Substitutions in a nanobody designed against a CopC family protein

The target was a copper resistance CopC family protein from Bacillaceae, possibly a single domain of it.

Target sequence: MKESTPKEGEVIAQPIQEVTLIFETKVEQTSKITVLNSNGESIPLGNFVIEDDEMWATFLQPLENGDYKVNWTVIGGDGHPIDGHFSFTTS

Starting nanobody, numbered sequentially rather than by an antibody scheme: EVKLVESGGGLVQPGGSLRLSCAASGSISSIALMGWYRQTPGKQRDLVADITSSGNAAYGDSVKGRFTISRDNTKNTVYLQMNSLKPEDTAVYYCYGKRRRGLFYWGQGTQVTVSS

Modelled complex:
């Protein structure tokens, strides 16, 4: 993963509408994102979009203040799956 | 520069219908995601519905089955057909668009009021 919004460990004081991940290579359509709150509960997402080297999802509702974990799986152009995660905080 | 212009809001009785339109102007050849958020006084914006350029739609739980989003890529326009409207649907409805690299676009909003 090249970068994300929110960034790893970022503390955000304003509402966010989405999570965005950018990679060094093309992202295949079978890739996925999951967002969990501090209780391990999944946050409902709207459309999940993959375009070239980027994937993102919108939140269905504003996030409550707290800690969140983003889990992601990408399938690269070579078909090889890669998993990762990052965390952020809303306050 | 992309500008989003909403239309079609208004006052309607419970059980009625409205159709919102959002036209995009400017260079918009690659807006991957378009849709609608709504906001009630004192609350943050909630996602109502969005639709990809390929036609995949997603809906918030409170509007699923009652609202239909559609998109005409040749006119760069997204539509929201709102049926079986309830008082809790009263809000300002904002069109939005999303491109790669974190580019988000918002309309100015159109008021929808559902009241007897």
């Amino acid at each position: 993963m090249k970068e994300s919004t929110p960034k790893e460990g970022e503390v955000i004081a304003q509402p966010i509408q989405e999570v965005t991940l950018i990679f060094e290579t093309k992202v295949e359509q079978t890739s996925k994102i999951t967002v969990l709150n501090s209780n391990g509960e999944s946050i409902p997402l709207g459309n999940f979009v993959i375009e070239d080297d980027e994937m993102w999802a919108t939140f269905l509702q504003p996030l409550e203040n707290g800690d969140y974990k983003v889990n992601w799986t990408v399938i690269g152009g070579d078909g090889h799956p890669i998993d990762g995660h990052f965390s952020f905080t809303t306050s | 520069e992309v500008k989003l212009v909403e239309s079609g809001g208004g006052l309607v009785q419970p059980g009625g219908s409205l159709r919102l339109s959002c036209a995009a102007s400017g260079s918009i050849s690659s807006i991957a995601l378009m849709g609608w958020y709504r906001q009630t006084p004192g609350k943050q914006r909630d996602l109502v519905a969005d639709i990809t350029s390929s036609g995949n739609a997603a809906y918030g739980d409170s509007v699923k089955g009652r609202f239909t989003i559609s998109r005409d890529n040749t006119k760069n326009t997204v539509y929201l057909q709102m049926n079986s409207l309830k008082p809790e649907d009263t809000a300002v409805y904002y069109c939005y668009g999303k491109r790669r690299r974190g580019l988000f676009y918002w309309g100015q909003g159109t008021q929808v009021t559902v009241s007897s």

All structures and changes in binding described here were predicted by computation, not observed in experiments.

1. The first mutant carried R101V, in the binder's CDR3. Arg101 had packed against the target's Ile22, formed salt bridges with Asp53 and Glu54, and made a backbone hydrogen bond to Glu54. I'd call R101V a predicted winner for binding, and it became the working design. Val101 kept the backbone bond and lay against the target's Thr20, Ile22, Glu54 and Trp56. A compact hydrophobic side chain probably suited this partly nonpolar strand surface well enough to outweigh the lost salt bridges, including one from the binder's Lys98 to Glu54.

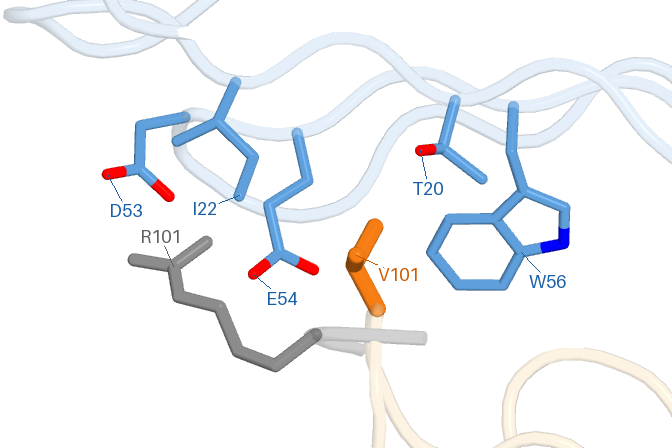
R101V near target Thr20, Ile22, Asp53, Glu54 and Trp56, with the old side chain gray, the new one orange and the target's residues blue. Here and below, any dashes link polar atoms that lie close in one sampled model; the text counts only contacts that most of the models share.

2. D50T changed the binder's CDR2, where Asp50 had packed against the target's Asn47 and hydrogen-bonded to both Asn47 and Thr58. After D50T, the binder was predicted to bind about as before, so Asp50 stayed. Thr50 kept only a hydrogen bond to Asn47, while the binder's Tyr96 gained one to the target's Glu18. The carboxylate therefore seemed dispensable.

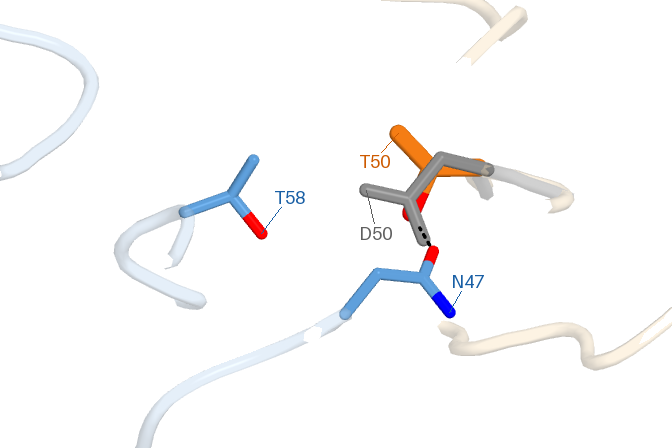
D50T beside target Asn47 and Thr58.

3. V101I enlarged the binder's valine that rested on the target's Thr20, Ile22, Glu54 and Trp56. The predicted verdict was an equivalent binder, and valine was retained. Ile101 touched the same residues and kept the backbone bond to Glu54, so its extra carbon apparently fitted without adding anything useful.

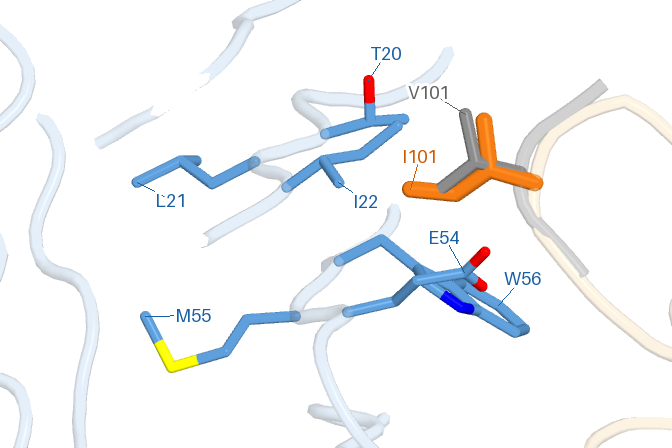
V101I with target Thr20, Ile22, Glu54 and Trp56.

4. L33E put a negative charge in CDR1, where the binder's Leu33 had packed against the target's Asn47 and Val49. Modeling suggested that L33E greatly loosened binding relative to the working design, and it was dropped. No reliable bound arrangement emerged. A carboxylate would pay to shed its water beside a valine, which may explain the result.

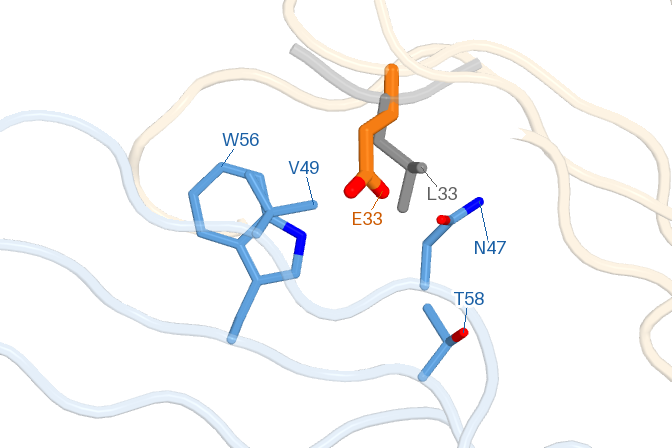
L33E laid onto the earlier design's pose, near target Asn47, Val49, Trp56 and Thr58.

5. D50L placed a nonpolar side chain where the binder's Asp50 had hydrogen-bonded to the target's Asn47 and Thr58. I'd call D50L a heavy predicted loser, and it was not kept. The mutant could not be placed confidently on the target. Leucine's side chain cannot form hydrogen bonds, so it may have left these polar partners unsatisfied.

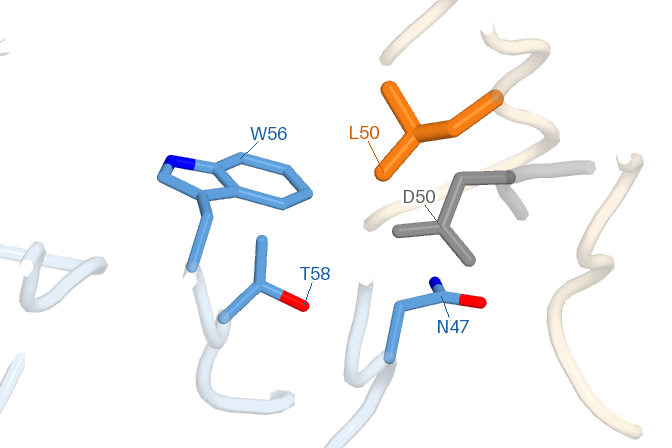
D50L with target Asn47, Trp56 and Thr58.

6. D50N swapped the binder's same aspartate, the partner of target Asn47 and Thr58, for its amide. After D50N, the binder was expected to bind far more loosely, so Asp50 again stayed. There was no trustworthy complex to inspect. Losing the charge was an unlikely explanation, since neutral threonine had been tolerated. The amide's donor and acceptor may have been poorly matched to the site, but the contacts could not settle this.

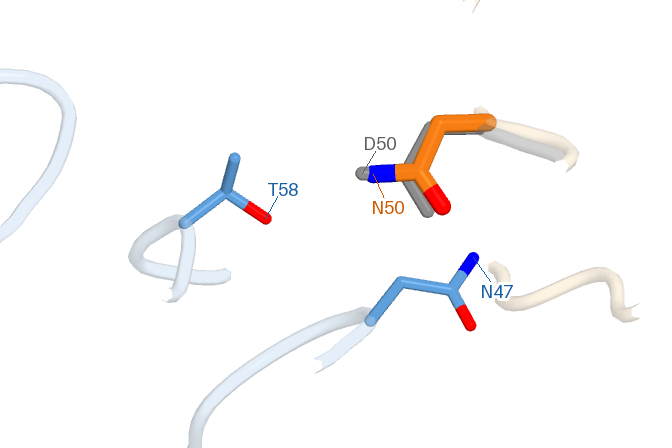
D50N laid onto the earlier design's pose, beside target Asn47 and Thr58.

7. N56L altered the binder's Asn56 in CDR2, which had made both a backbone and a side-chain hydrogen bond to the target's Asn47. The predicted verdict was an impaired binder, and the substitution was discarded. Leu56 kept only the backbone bond. The binder also lost the contacts from its Leu33 to Asn47, Tyr37 to Gln17 and Asp50 to Thr58, suggesting that the amide had helped to hold the surrounding interface in place.

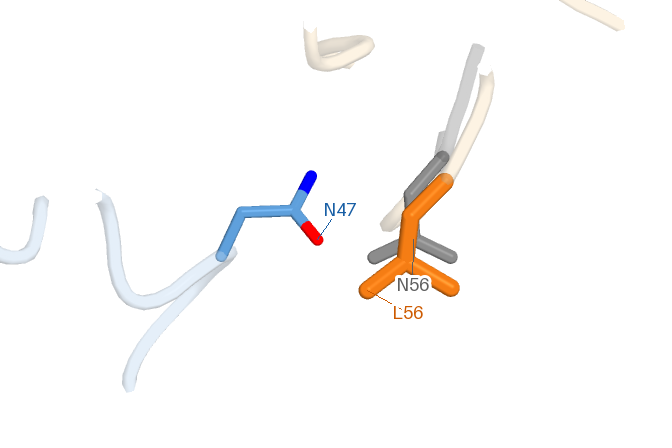
N56L beside target Asn47.

8. R100K exchanged one positive residue for another in CDR3, where the binder's Arg100 had formed salt bridges with the target's Asp53 and Glu54. The modeled complex suggested little change in binding, and arginine remained. Lys100 only grazed the target's Glu54 and Trp56, and the binder's Lys98 stopped packing against Glu18. Those particular salt bridges thus seemed to matter little, though a positive charge near the acidic patch may still have helped.

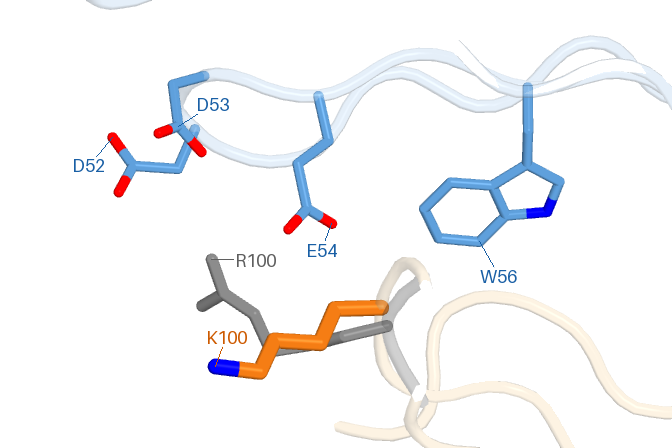
R100K near target Asp52, Asp53, Glu54 and Trp56.

9. A58S added a hydroxyl to the binder's Ala58, a CDR2 residue that had sat against the target's Gly46. I'd call A58S a large predicted loss for binding, and alanine was kept. The prediction found no convincing way to seat the mutant. Glycine allows a very close approach, so there may have been neither room nor a partner for the hydroxyl.

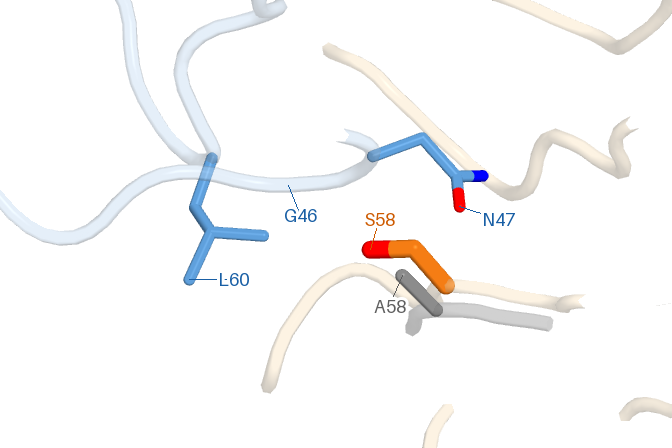
A58S with target Gly46, Asn47 and Leu60.

10. R100D reversed the charge of the binder's Arg100, which had paired with the target's Asp53 and Glu54. After R100D, the binder was predicted to bind much more weakly, and the mutant was set aside. Its position on the target was uncertain. Since lysine had been tolerated without salt bridges, repulsion from the target's Asp52, Asp53 and Glu54 was a likelier cause than the loss of those bonds.

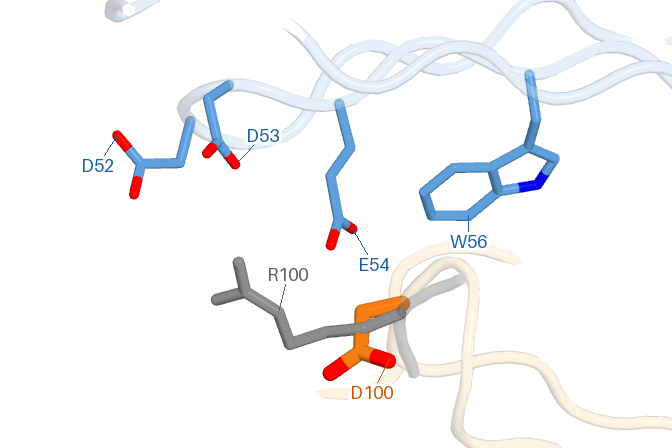
R100D near target Asp52, Asp53, Glu54 and Trp56.

11. L33F introduced an aromatic ring where the binder's Leu33 had met the target's Asn47 and Val49. The predicted verdict was a severely impaired binder, so leucine stayed. No dependable complex was obtained. Hydrophobicity alone was apparently insufficient, perhaps because a broad, rigid ring could not fit the space that leucine filled.

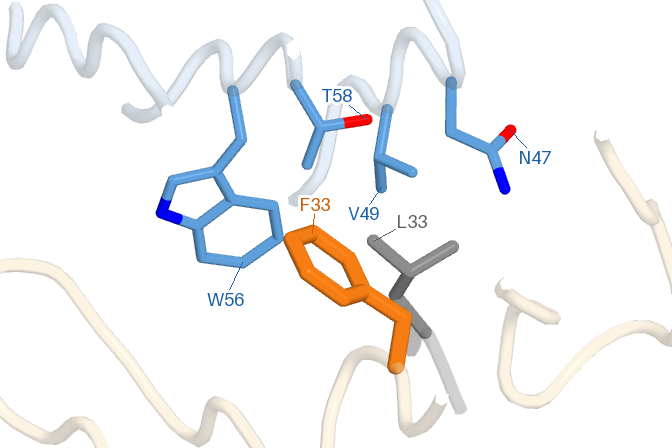
L33F with target Asn47, Val49, Trp56 and Thr58.

12. G102R added a long, positive side chain in CDR3, where the binder's Gly102 had made no consistent contact with the target. The modeled complex suggested that G102R greatly tightened binding, and this mutant, which also carried R101V, became the working design. Arg102 formed a salt bridge with the target's Glu3, although the binder's Val101 lost contact with Trp56. The gain probably came from reaching an unused acidic residue, and replacing glycine may also have steadied the loop.

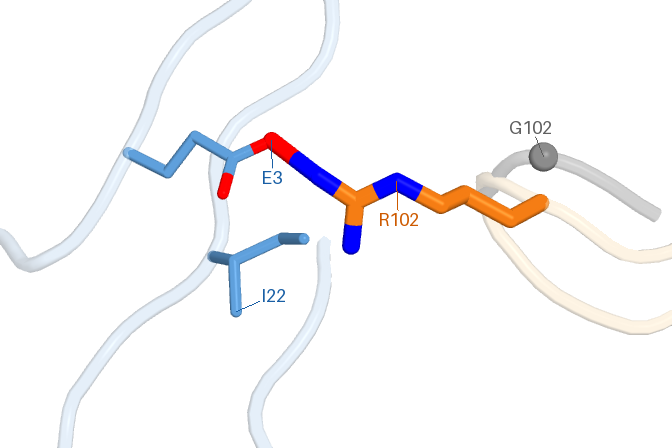
G102R with target Glu3 and Ile22.

13. V101R restored the binder's original arginine, now next to Arg102. Val101 had been packing against the target's Thr20, Ile22 and Glu54. I'd call V101R a predicted loser, and valine was retained. Arg101 held only the backbone bond to Glu54, and the binder's Arg45 and Asp61 lost hydrogen bonds to the target's Gln17 and Gln61. New contacts, including those from the binder's Arg100 to the target's Glu51, apparently did not make up for the missing packing.

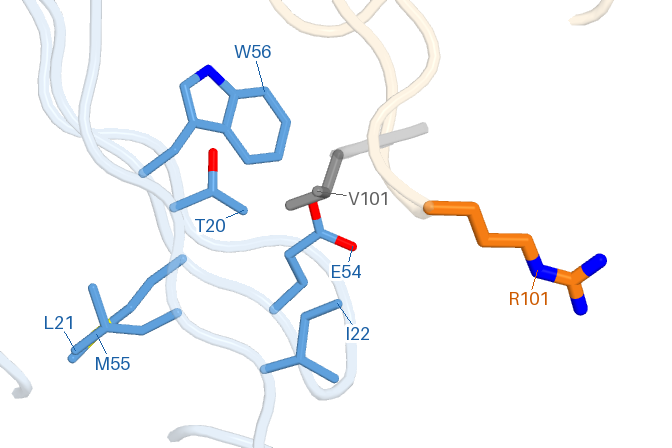
V101R with target Thr20, Ile22, Glu54 and Trp56.

14. V101N put a small polar residue in place of the binder's valine, which lay on the target's Thr20, Ile22 and Glu54. After V101N, the binder was expected to bind far more loosely, and the substitution was rejected. Asn101 kept the backbone bond but none of the packing, and a regained salt bridge from the binder's Lys98 to Glu54 did not compensate. All four residues tried here made that backbone bond, so hydrophobic packing probably set valine and isoleucine apart.

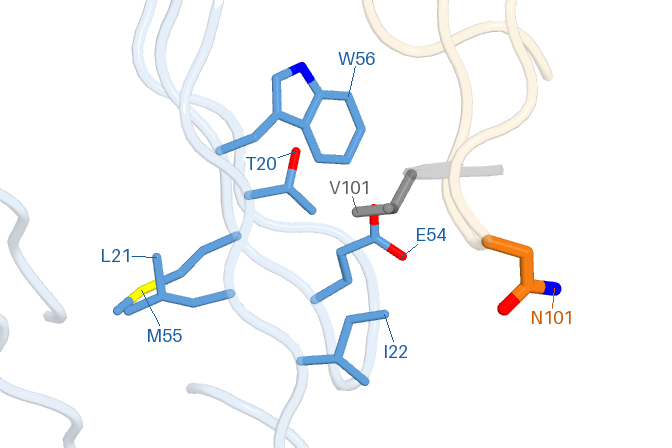
V101N with target Thr20, Ile22, Glu54 and Trp56.

15. L33D placed a short acid at the binder's Leu33, which by now touched the target's Trp56 as well as Asn47 and Val49. The predicted verdict was a greatly impaired binder, and leucine remained. As with glutamate, no credible binding position was found, consistent with a largely nonpolar site that disfavored a buried negative charge.

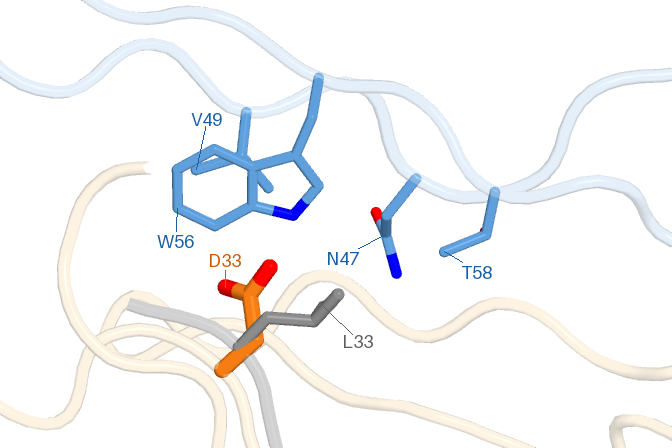
L33D laid onto the earlier design's pose, near target Asn47, Val49, Trp56 and Thr58.

16. D50S shortened the binder's Asp50, still hydrogen-bonded to the target's Asn47 and Thr58. The modeled complex suggested essentially unchanged binding, so the working design stood. Ser50 kept a hydrogen bond to Asn47, while the binder's Leu33 lost contact with Val49. As with threonine, a small hydroxyl reaching Asn47 seemed to be enough.

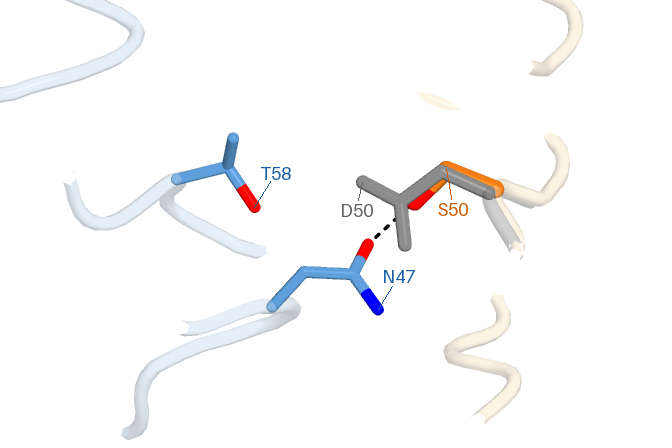
D50S beside target Asn47 and Thr58.

17. L33F was next made in the design carrying Arg102, where the binder's Leu33 packed against the target's Asn47, Val49 and Trp56. I'd again call it a heavy predicted loser, and it was not carried forward. Phe33 touched Val49 and Trp56 but not Asn47. The binder's Val101 regained contact with Trp56, but its Asp50 lost the hydrogen bond to Thr58. The larger ring may have disturbed the polar network next to it.

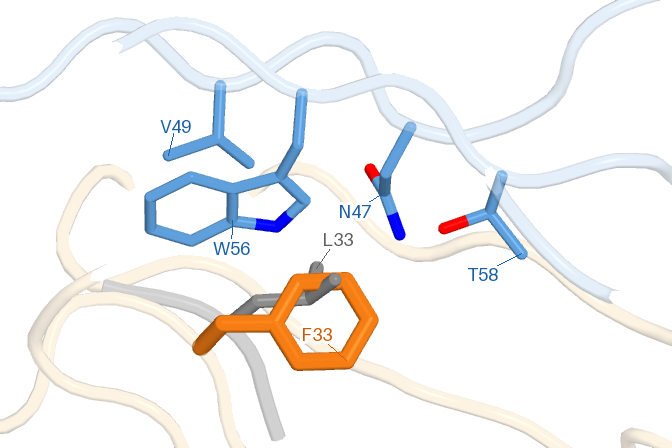
L33F in the Arg102 design, with target Asn47, Val49, Trp56 and Thr58.

18. A57I enlarged the binder's Ala57, a CDR2 residue that had only brushed the target's Asn47. After A57I, the binder was predicted to bind much as before, and alanine stayed. Ile57 was just as peripheral, so its added bulk probably found little to pack against. Elsewhere, the binder's Asp50 gained packing against Asn47 and its Arg45 lost a backbone bond to Gln17.

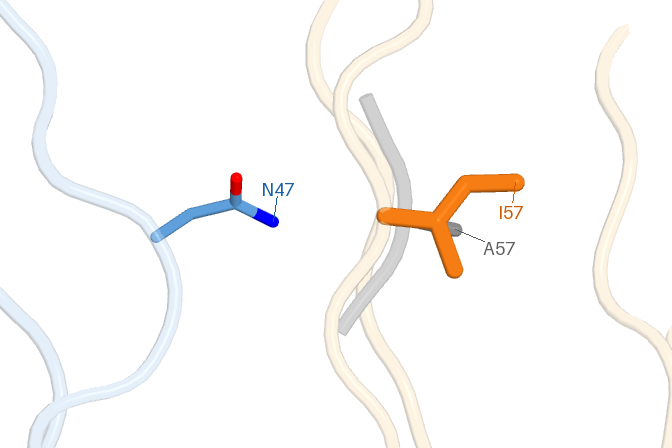
A57I beside target Asn47.

The best design overall carried R101V and G102R. It was predicted to bind far better than the starting nanobody, with moderate confidence in the modeled interface.

Final sequence: EVKLVESGGGLVQPGGSLRLSCAASGSISSIALMGWYRQTPGKQRDLVADITSSGNAAYGDSVKGRFTISRDNTKNTVYLQMNSLKPEDTAVYYCYGKRRVRLFYWGQGTQVTVSS

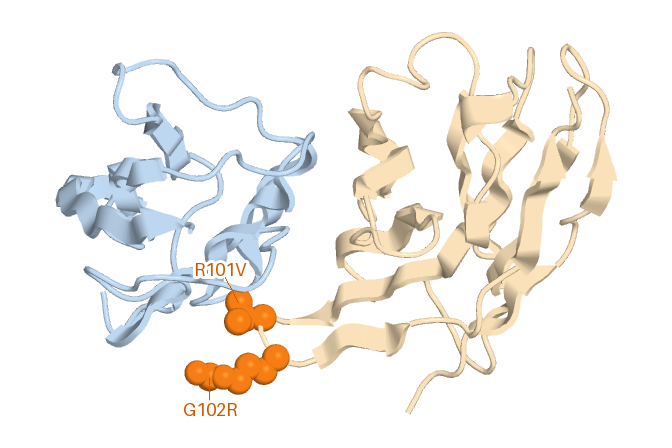
The whole final complex, with the target pale blue, the binder pale orange and the side chains that differ from the start shown as orange spheres.

For this target, the predictions favor a CDR3 with valine or isoleucine at binder position 101, packed against the target's Thr20, Ile22 and Glu54, followed by arginine at 102 to reach Glu3. Binder position 100 accepts arginine or lysine near the target's acidic patch. The binder's Lys98 pairs with Glu18, and its framework meets Pro15, Gln17, Leu60, Gln61 and Pro62, but these contacts were not tested by substitution.

Around the target's Asn47, the predictions favor keeping the binder's Leu33 against Val49 and Trp56, Asn56 as a hydrogen-bonding partner, and Ala58 against Gly46. Binder position 50 takes aspartate, serine or threonine, each able to bond to Asn47, while 57 tolerates added bulk without benefit. The choices to avoid in the binder are acids or phenylalanine at 33, leucine or asparagine at 50, leucine at 56, serine at 58, aspartate at 100, and arginine or asparagine at 101.